# Reshaping a helical minibinder for cu1912

A phenylalanine stood out among the aliphatic side chains and glutamines of the binding site on cu1912, a nucleoid-associated protein from Corynebacterium urealyticum. Across that site lay an 83-residue minibinder built from two helices.

Target sequence: MSQPNMNDIMAQAQRMQKQLQEAQAEIVASSIVGEAGNGKVTLVLSGGGEVQDLKIDQEVVDPEDVETLQDLIIGAFQDANQKLQDLAQEKMGPLADLGGGGLPF

Starting binder: MSIVTILIIIIIIILLKNIILFVKGLRKIVKFLRKKLKKTKKSEKTLKRIVKSLAGQFGQNQLTLLRIYVKIVKKVAKLEKKS

Co-folded model of the target and the binder:
Amino acid sequence: MSQPNMNDIMAQAQRMQKQLQEAQAEIVASSIVGEAGNGKVTLVLSGGGEVQDLKIDQEVVDPEDVETLQDLIIGAFQDANQKLQDLAQEKMGPLADLGGGGLPF
Amino acid sequence: MSIVTILIIIIIIILLKNIILFVKGLRKIVKFLRKKLKKTKKSEKTLKRIVKSLAGQFGQNQLTLLRIYVKIVKKVAKLEKKS
Repeated sequence: MSQPNMNDIMAQAQRMQKQLQEAQAEIVASSIVGEAGNGKVTLVLSGGGEVQDLKIDQEVVDPEDVETLQDLIIGAFQDANQKLQDLAQEKMGPLADLGGGGLPF
Repeated sequence: MSIVTILIIIIIIILLKNIILFVKGLRKIVKFLRKKLKKTKKSEKTLKRIVKSLAGQFGQNQLTLLRIYVKIVKKVAKLEKKS
């Protein structure tokens, strides 16, 4: 089969739809750990975007410097989101022809 | 109903579910941080900034995911048009 015909084209479209649903289910089932401050703040993010847990080392909880804690929480979330984007690219990249090792945009 | 239409509906449901899950997790974080931080004007301002930044980053992540979905939809639409 060197070229698709009408039935093969429709089957391919349906297979891509099923593969998207399967890839999304794998992503949603994943848990991603983001960290900041050399692990003093860690955050667990599900593939669907739910923050499931937040752990803060008492060392960085300073009532006189809440801005450092703020930056660490924001950084941990940013780290988790980057890993989630990498996971989404890994699972869906082949479907979208993004398999060149990064997002083309 | 076409395959493209079904796929678009699935994507909309996924994005809506993600928003619901994010808000649920965000409320838990806010509640947790309010218990850990002394309630002061400074700590409340910090909490608002955390919420704003997390919501902004979540939104950017959903836009990135949406771009991937749009590419997949375009491929399926091209295949469907050929049939």

Nothing was measured in a lab: every structure was predicted, and each effect was judged by the prediction's interface score. A script chose the changes, applying each round's set to the best binder so far, called the baseline.

## Round 1: G25A, L33I, K42V and I50V

Binder G25 grazed the target's E50 and V51, L33 rested on its I73, K42 on V66, and I50 on Q70 and I73. The result was a large predicted loss. No reliable binding position emerged, leaving the cause unclear.

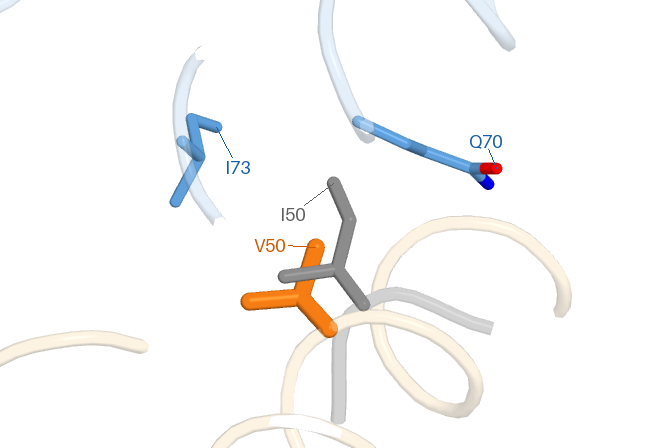
I50V near target Q70 and I73, with the old side chain gray, the new one orange and target residues blue. Each close-up shows one of several predicted models, with close polar atoms joined by dashes; the description keeps to bonds found in a majority of the models.

## Round 2: N61Q

N61, on the binder's second helix, lay against target Q85. Lengthening it was predicted to strengthen binding, and N61Q entered the baseline. The glutamine still touched Q85, while binder Q57 gained a hydrogen bond to the backbone of target I74. The longer amide may have let this stretch settle more comfortably.

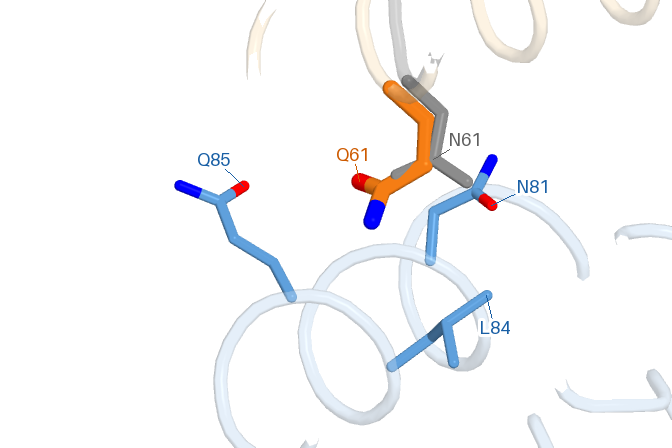
N61Q with target N81, L84 and Q85.

## Round 3: I11V, I50T, S53N and F58Y

Binder I11 brushed target L20, I50 met Q70 and I73, S53 met I74, and F58 skimmed G48, G49 and F77. This variant was far inferior by the score and could not be placed confidently. Added polarity beside greasy target residues was one possible cause.

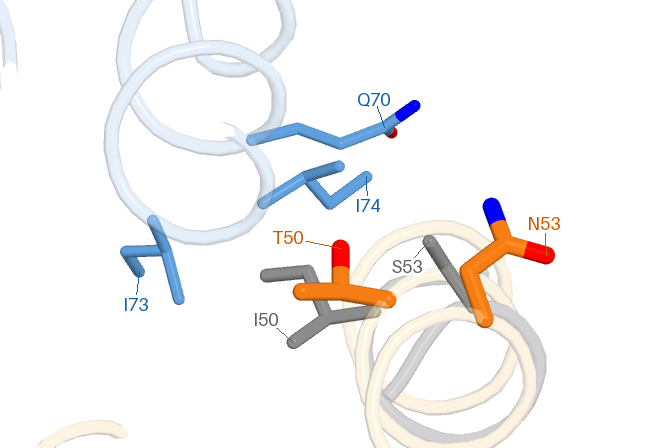
I50T and S53N laid onto the earlier pose, beside target Q70, I73 and I74.

## Round 4: Q57S

Binder Q57 leaned on target F77 and Q78 and hydrogen-bonded to the backbone of I74 and Q78. Serine made a much poorer predicted binder. It touched F77 and formed a hydrogen bond with Q78, but both backbone bonds were gone, suggesting that glutamine's reach mattered.

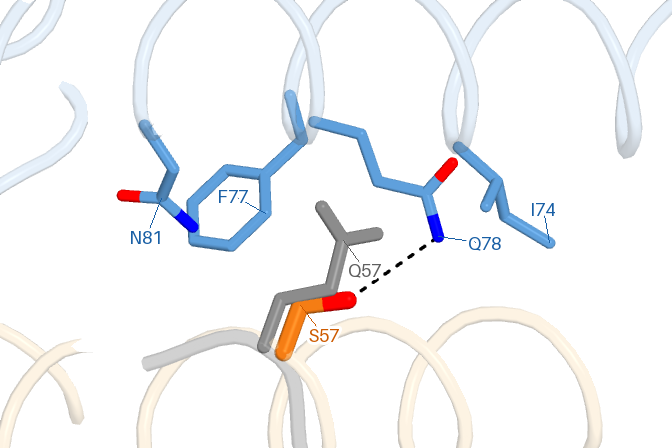
Q57S with target I74, F77, Q78 and N81.

## Round 5: K28R, F32D, R49N and I72V

Binder K28 formed a salt bridge with target E50, F32 covered L54 and I56, R49 met Q70, and I72 met L95 and A96. The set brought a predicted loss. R28 kept the bridge, R28 and N49 added hydrogen bonds, and V72 held its partners. D32, however, barely reached target L54, and a charge beside that hydrophobic strand may have outweighed the new bonds.

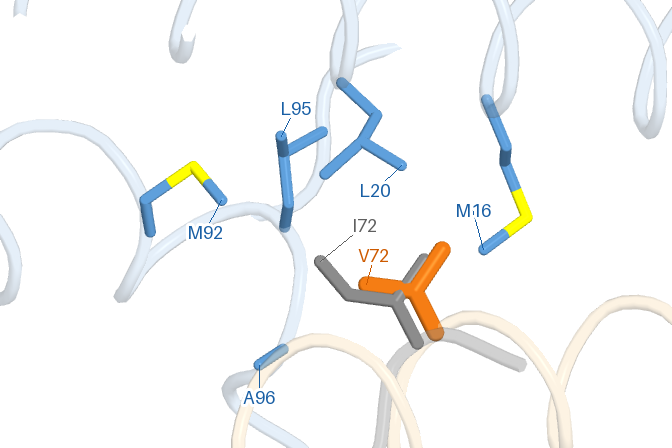
I72V among target M16, L20, M92, L95 and A96.

## Round 6: E80P

Near the end of the binder's second helix, E80 only grazed target I9. Proline was predicted to weaken binding sharply. It sat against I9, but binder S83 lost hold of target M6 and I9. Lacking a backbone NH, proline probably distorted the helix tip.

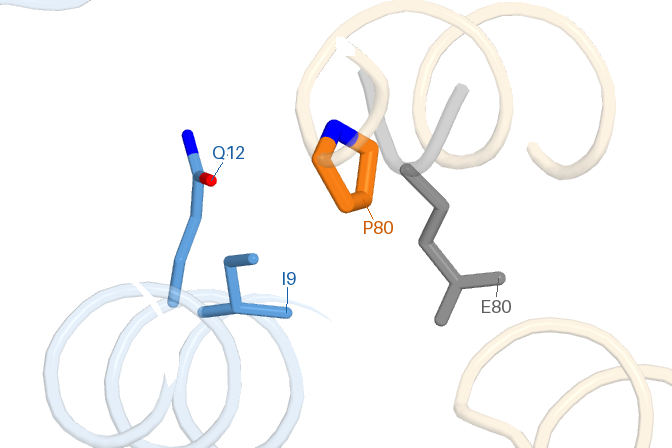
E80P near target I9 and Q12, with the old binder laid onto the new pose.

## Round 7: I14V

I14, on the binder's first helix, rested on target Q24. The prediction was essentially unchanged, and the baseline kept isoleucine. Valine touched Q24 only lightly, so the extra carbon apparently contributed little.

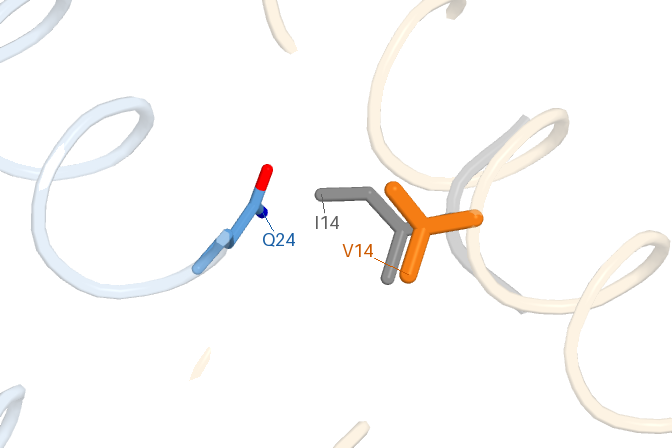
I14V beside target Q24.

## Round 8: I8T, F32V, L54F and S83A

Binder I8 had no consistent partner, F32 covered target L54 and I56, binder L54 met I74 and F77, and S83 met M6 and I9. The combination was superior by the score and became the baseline.

The new F54 nestled against target L43, I73 and F77, plausibly filling that hydrophobic patch better than leucine. V32 largely withdrew from the strand as binder L33 and K36 took up its partners. A83 touched target I9 and M10, and T8 stayed clear. No change could be credited alone.

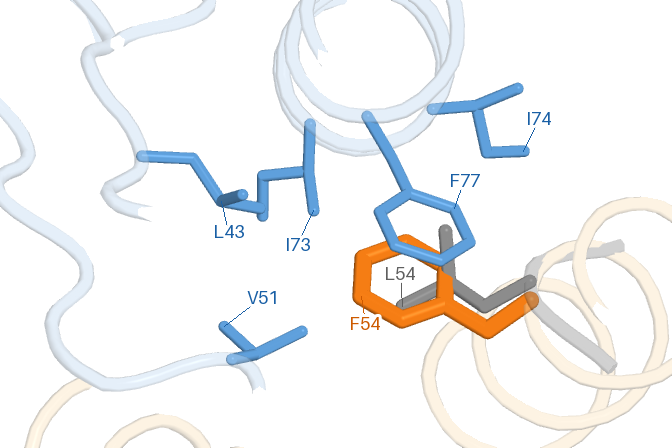
L54F among target L43, V51, I73, I74 and F77.

## Round 9: L7V, I11M, L33Y and A83Y

Binder L7 lay on target Q17 and L20, I11 brushed L20, L33 met L54 and I73, and A83 met I9 and M10. Together the changes were predicted to weaken binding. M11 sat more firmly on L20, but V7 scarcely reached it, and the tyrosines let go of target L54 and M10. Thinner packing may have been responsible.

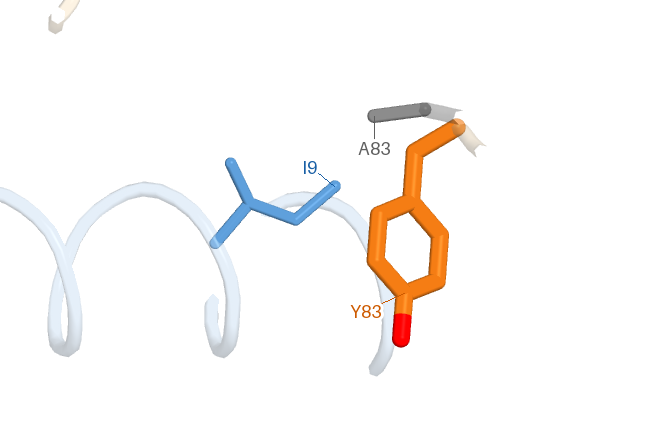
A83Y beside target I9, with the old binder laid onto the new pose.

## Round 10: I14E, F22Y, T46N and K71M

Binder I14 touched target Q24, F22 skimmed G49 and F77, T46 met Q70, and K71 met A96. A large predicted loss followed. The complex was too uncertain for its contacts to explain why.

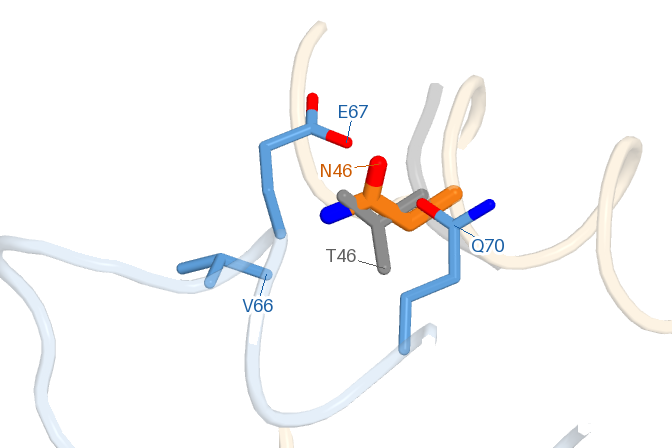
T46N near target V66, E67 and Q70.

## Round 11: F22D

Binder F22 made only glancing contact with target G49 and F77. Aspartate was far inferior by the score, with no dependable placement on the target. The ring may have sheltered the F77 patch or supported the binder's own fold, jobs ill-suited to a polar group.

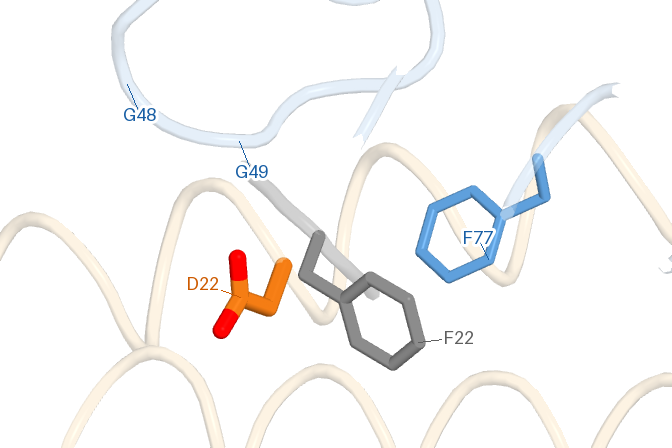
F22D near target G48, G49 and F77.

## Round 12: Y69F

Binder Y69 sat against target L20 and M92 and hydrogen-bonded to Q24. Removing its hydroxyl gave a poorer predicted binder. The ring kept both hydrophobic partners, pointing to the missing bond as the likely cost in this baseline.

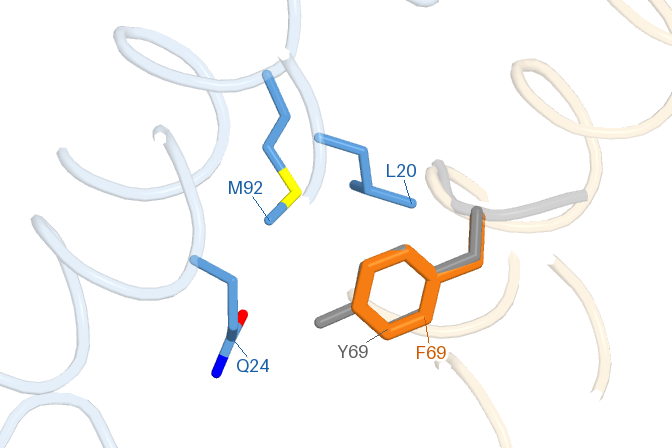
Y69F with target L20, Q24 and M92.

## Round 13: I10L, F22Y, R49D and S53Y

Binder I10 touched target Q17 and Q21, F22 skimmed G49 and F77, R49 met Q70, and S53 met I74. Predicted binding weakened greatly. Y53 reached both I74 and F77, but L10 lost Q17, D49 barely met Q70, and Y22 had no lasting contact. The binder's first helix also lost contacts at target G48 and E50, hinting that it had loosened.

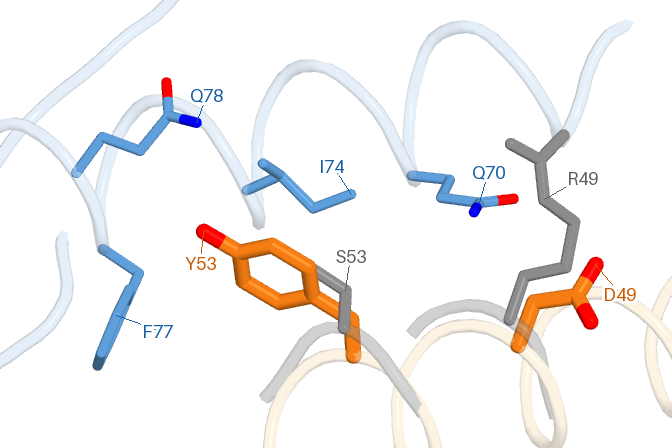
S53Y and R49D with target Q70, I74, F77 and Q78.

## Round 14: L21A, K24A, Y69V and A83E

Binder L21 rested on target G48 and E50, and K24 formed a salt bridge with E50. Y69 engaged target L20, M92 and Q24, while A83 met I9 and M10. The outcome was a predicted loss. A21 kept only E50, A24 and E83 disengaged, and V69 retained its packing without the hydrogen bond. These subtractions probably added up.

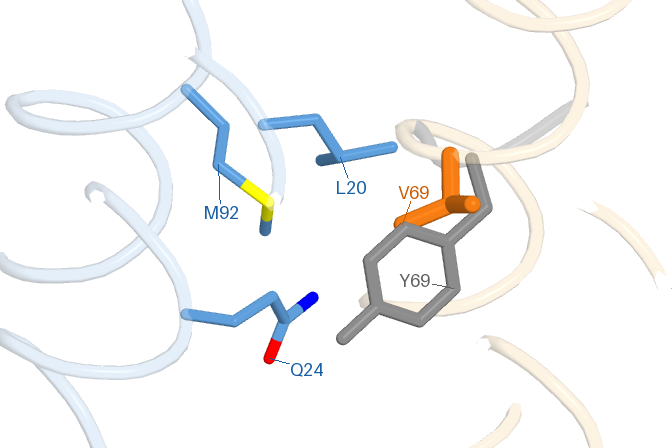
Y69V with target L20, Q24 and M92.

## Round 15: I10Q, I14V, K36V and L65F

Binder I10 touched target Q17 and Q21, I14 met Q24, K36 met I56, and L65 grazed A88. The set delivered a predicted gain and was carried forward.

Q10 hydrogen-bonded to target Q17 and Q24, matching amide with amides, while binder Y69 gave up its own bond to Q24. V36 touched target I56 and V61, F65 covered L84 and A88, and V14 stayed on Q24. Since I14V alone had been neutral, the other changes probably supplied the gain.

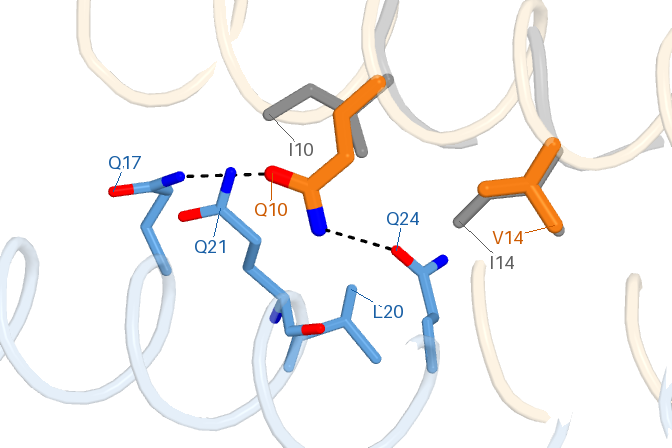
I10Q and I14V with target Q17, L20, Q21 and Q24.

## Round 16: N18S, F54H, T64Q and I72W

Binder N18 met target G48, F54 lay on L43, I73 and F77, T64 met Q85, and I72 met L20, L95 and A96. This was a much poorer predicted binder. It shifted on the target: H54 kept only F77, W72 traded A96 for M16, Q64 barely met Q85, and S18 bonded to the G48 backbone. Polar histidine and bulky tryptophan were both plausible misfits.

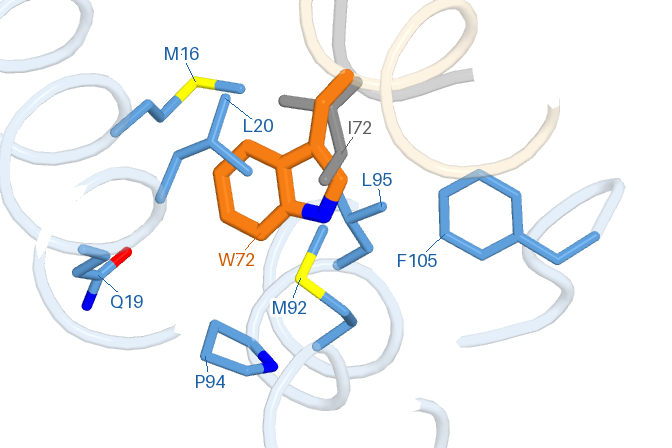
I72W amid target M16, L20, M92 and L95.

## Round 17: I29F, R49F, F58L and Q61E

Binder I29 touched target V51 and L54, R49 met Q70, and F58 met G49. Q61 lay on target L84 and Q85 and bonded to the N81 backbone. The predicted loss was large, even though F29 added target I73 and F49 added I74. L58 merely grazed F77, and E61 kept only L84. Glutamate cannot donate the hydrogen bond that glutamine had, which may have contributed.

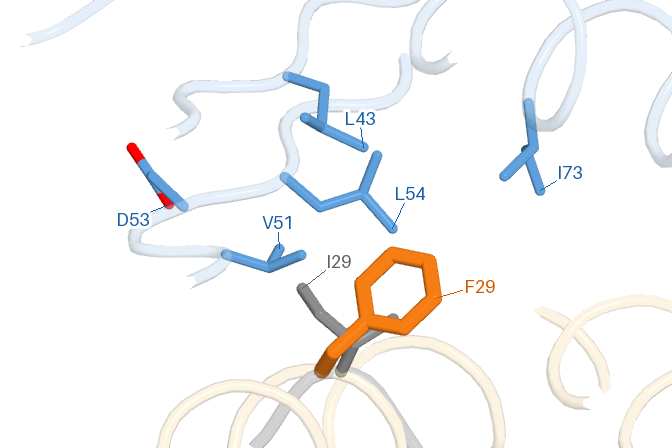
I29F among target L43, V51, D53, L54 and I73.

## Round 18: I3D, N18I, K28M and I68L

Binder I3 spanned target M10, A13, Q14 and Q17, N18 met G48, K28 paired with E50, and I68 met M92. The variant proved far inferior by the score. I18 and L68 kept their partners, but M28 swapped the salt bridge for packing along target V51 to D53. D3 barely touched the target and binder Q10 lost its bond to Q17, suggesting that the helix tip had lifted.

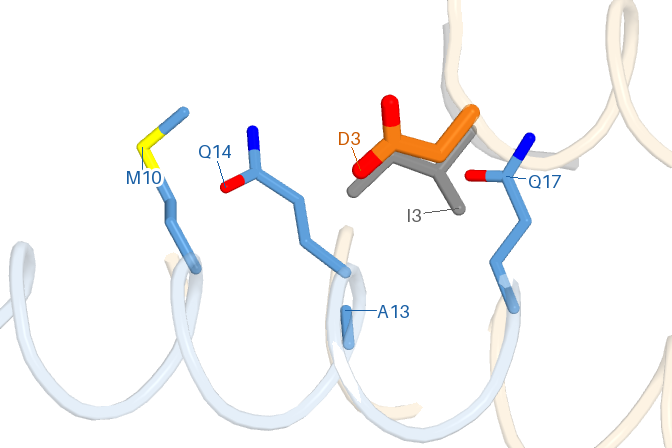
I3D with target M10, A13, Q14 and Q17.

## Round 19: L7K, L21T, K24E and K75N

Binder L7 lay on target Q17 and L20, L21 met G48 and E50, and K24 paired with E50. K75 touched target M16, A96 and D97 and bonded to the backbone from A96 to L98. The changes were predicted to weaken binding. K7 lost L20, T21 lost G48, and N75 bonded only to the L95 and A96 backbone. E24 disengaged, plausibly repelled by target E50.

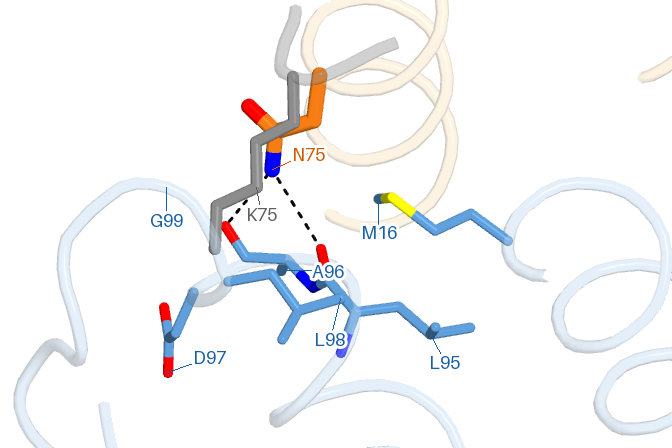
K75N with target M16, L95, A96, D97 and L98.

## The best design

The round 15 baseline finished on top, far superior to the start by the score and with a confidently predicted interface. It carried I8T, I10Q, I14V, F32V, K36V, L54F, N61Q, L65F and S83A.

Final binder: MSIVTILTIQIIIVLLKNIILFVKGLRKIVKVLRKVLKKTKKSEKTLKRIVKSFAGQFGQQQLTFLRIYVKIVKKVAKLEKKA

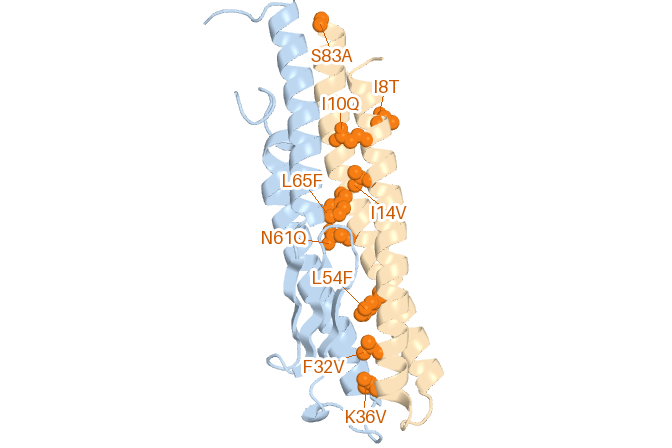
The final complex, with the target pale blue, the binder pale orange and side chains that differ from the start as orange spheres.

## What this target wants

The predictions favored long amides at binder positions 57 and 61, within reach of the target's backbone near F77, and phenylalanine at 22 despite its slight contact. They also favored tyrosine at 69, against target L20 and M92, although its bond to Q24 was absent from the final design. Single changes supported each of these preferences.

Grouped changes gave more tentative advice. They favored phenylalanine at binder 54 for the target's L43, I73 and F77 patch, and at 65 for L84 and A88. Aliphatic side chains suited binder 3, 7, 36, 50 and 72, and glutamine at 10 suited the target's glutamine-rich helix. Lysines at binder 24 and 28 complemented target E50, while one at 75 reached the backbone around D97.

The predictions argued against acids facing hydrophobic patches or target E50, against shortening side chains that made hydrogen bonds, and against proline at binder position 80.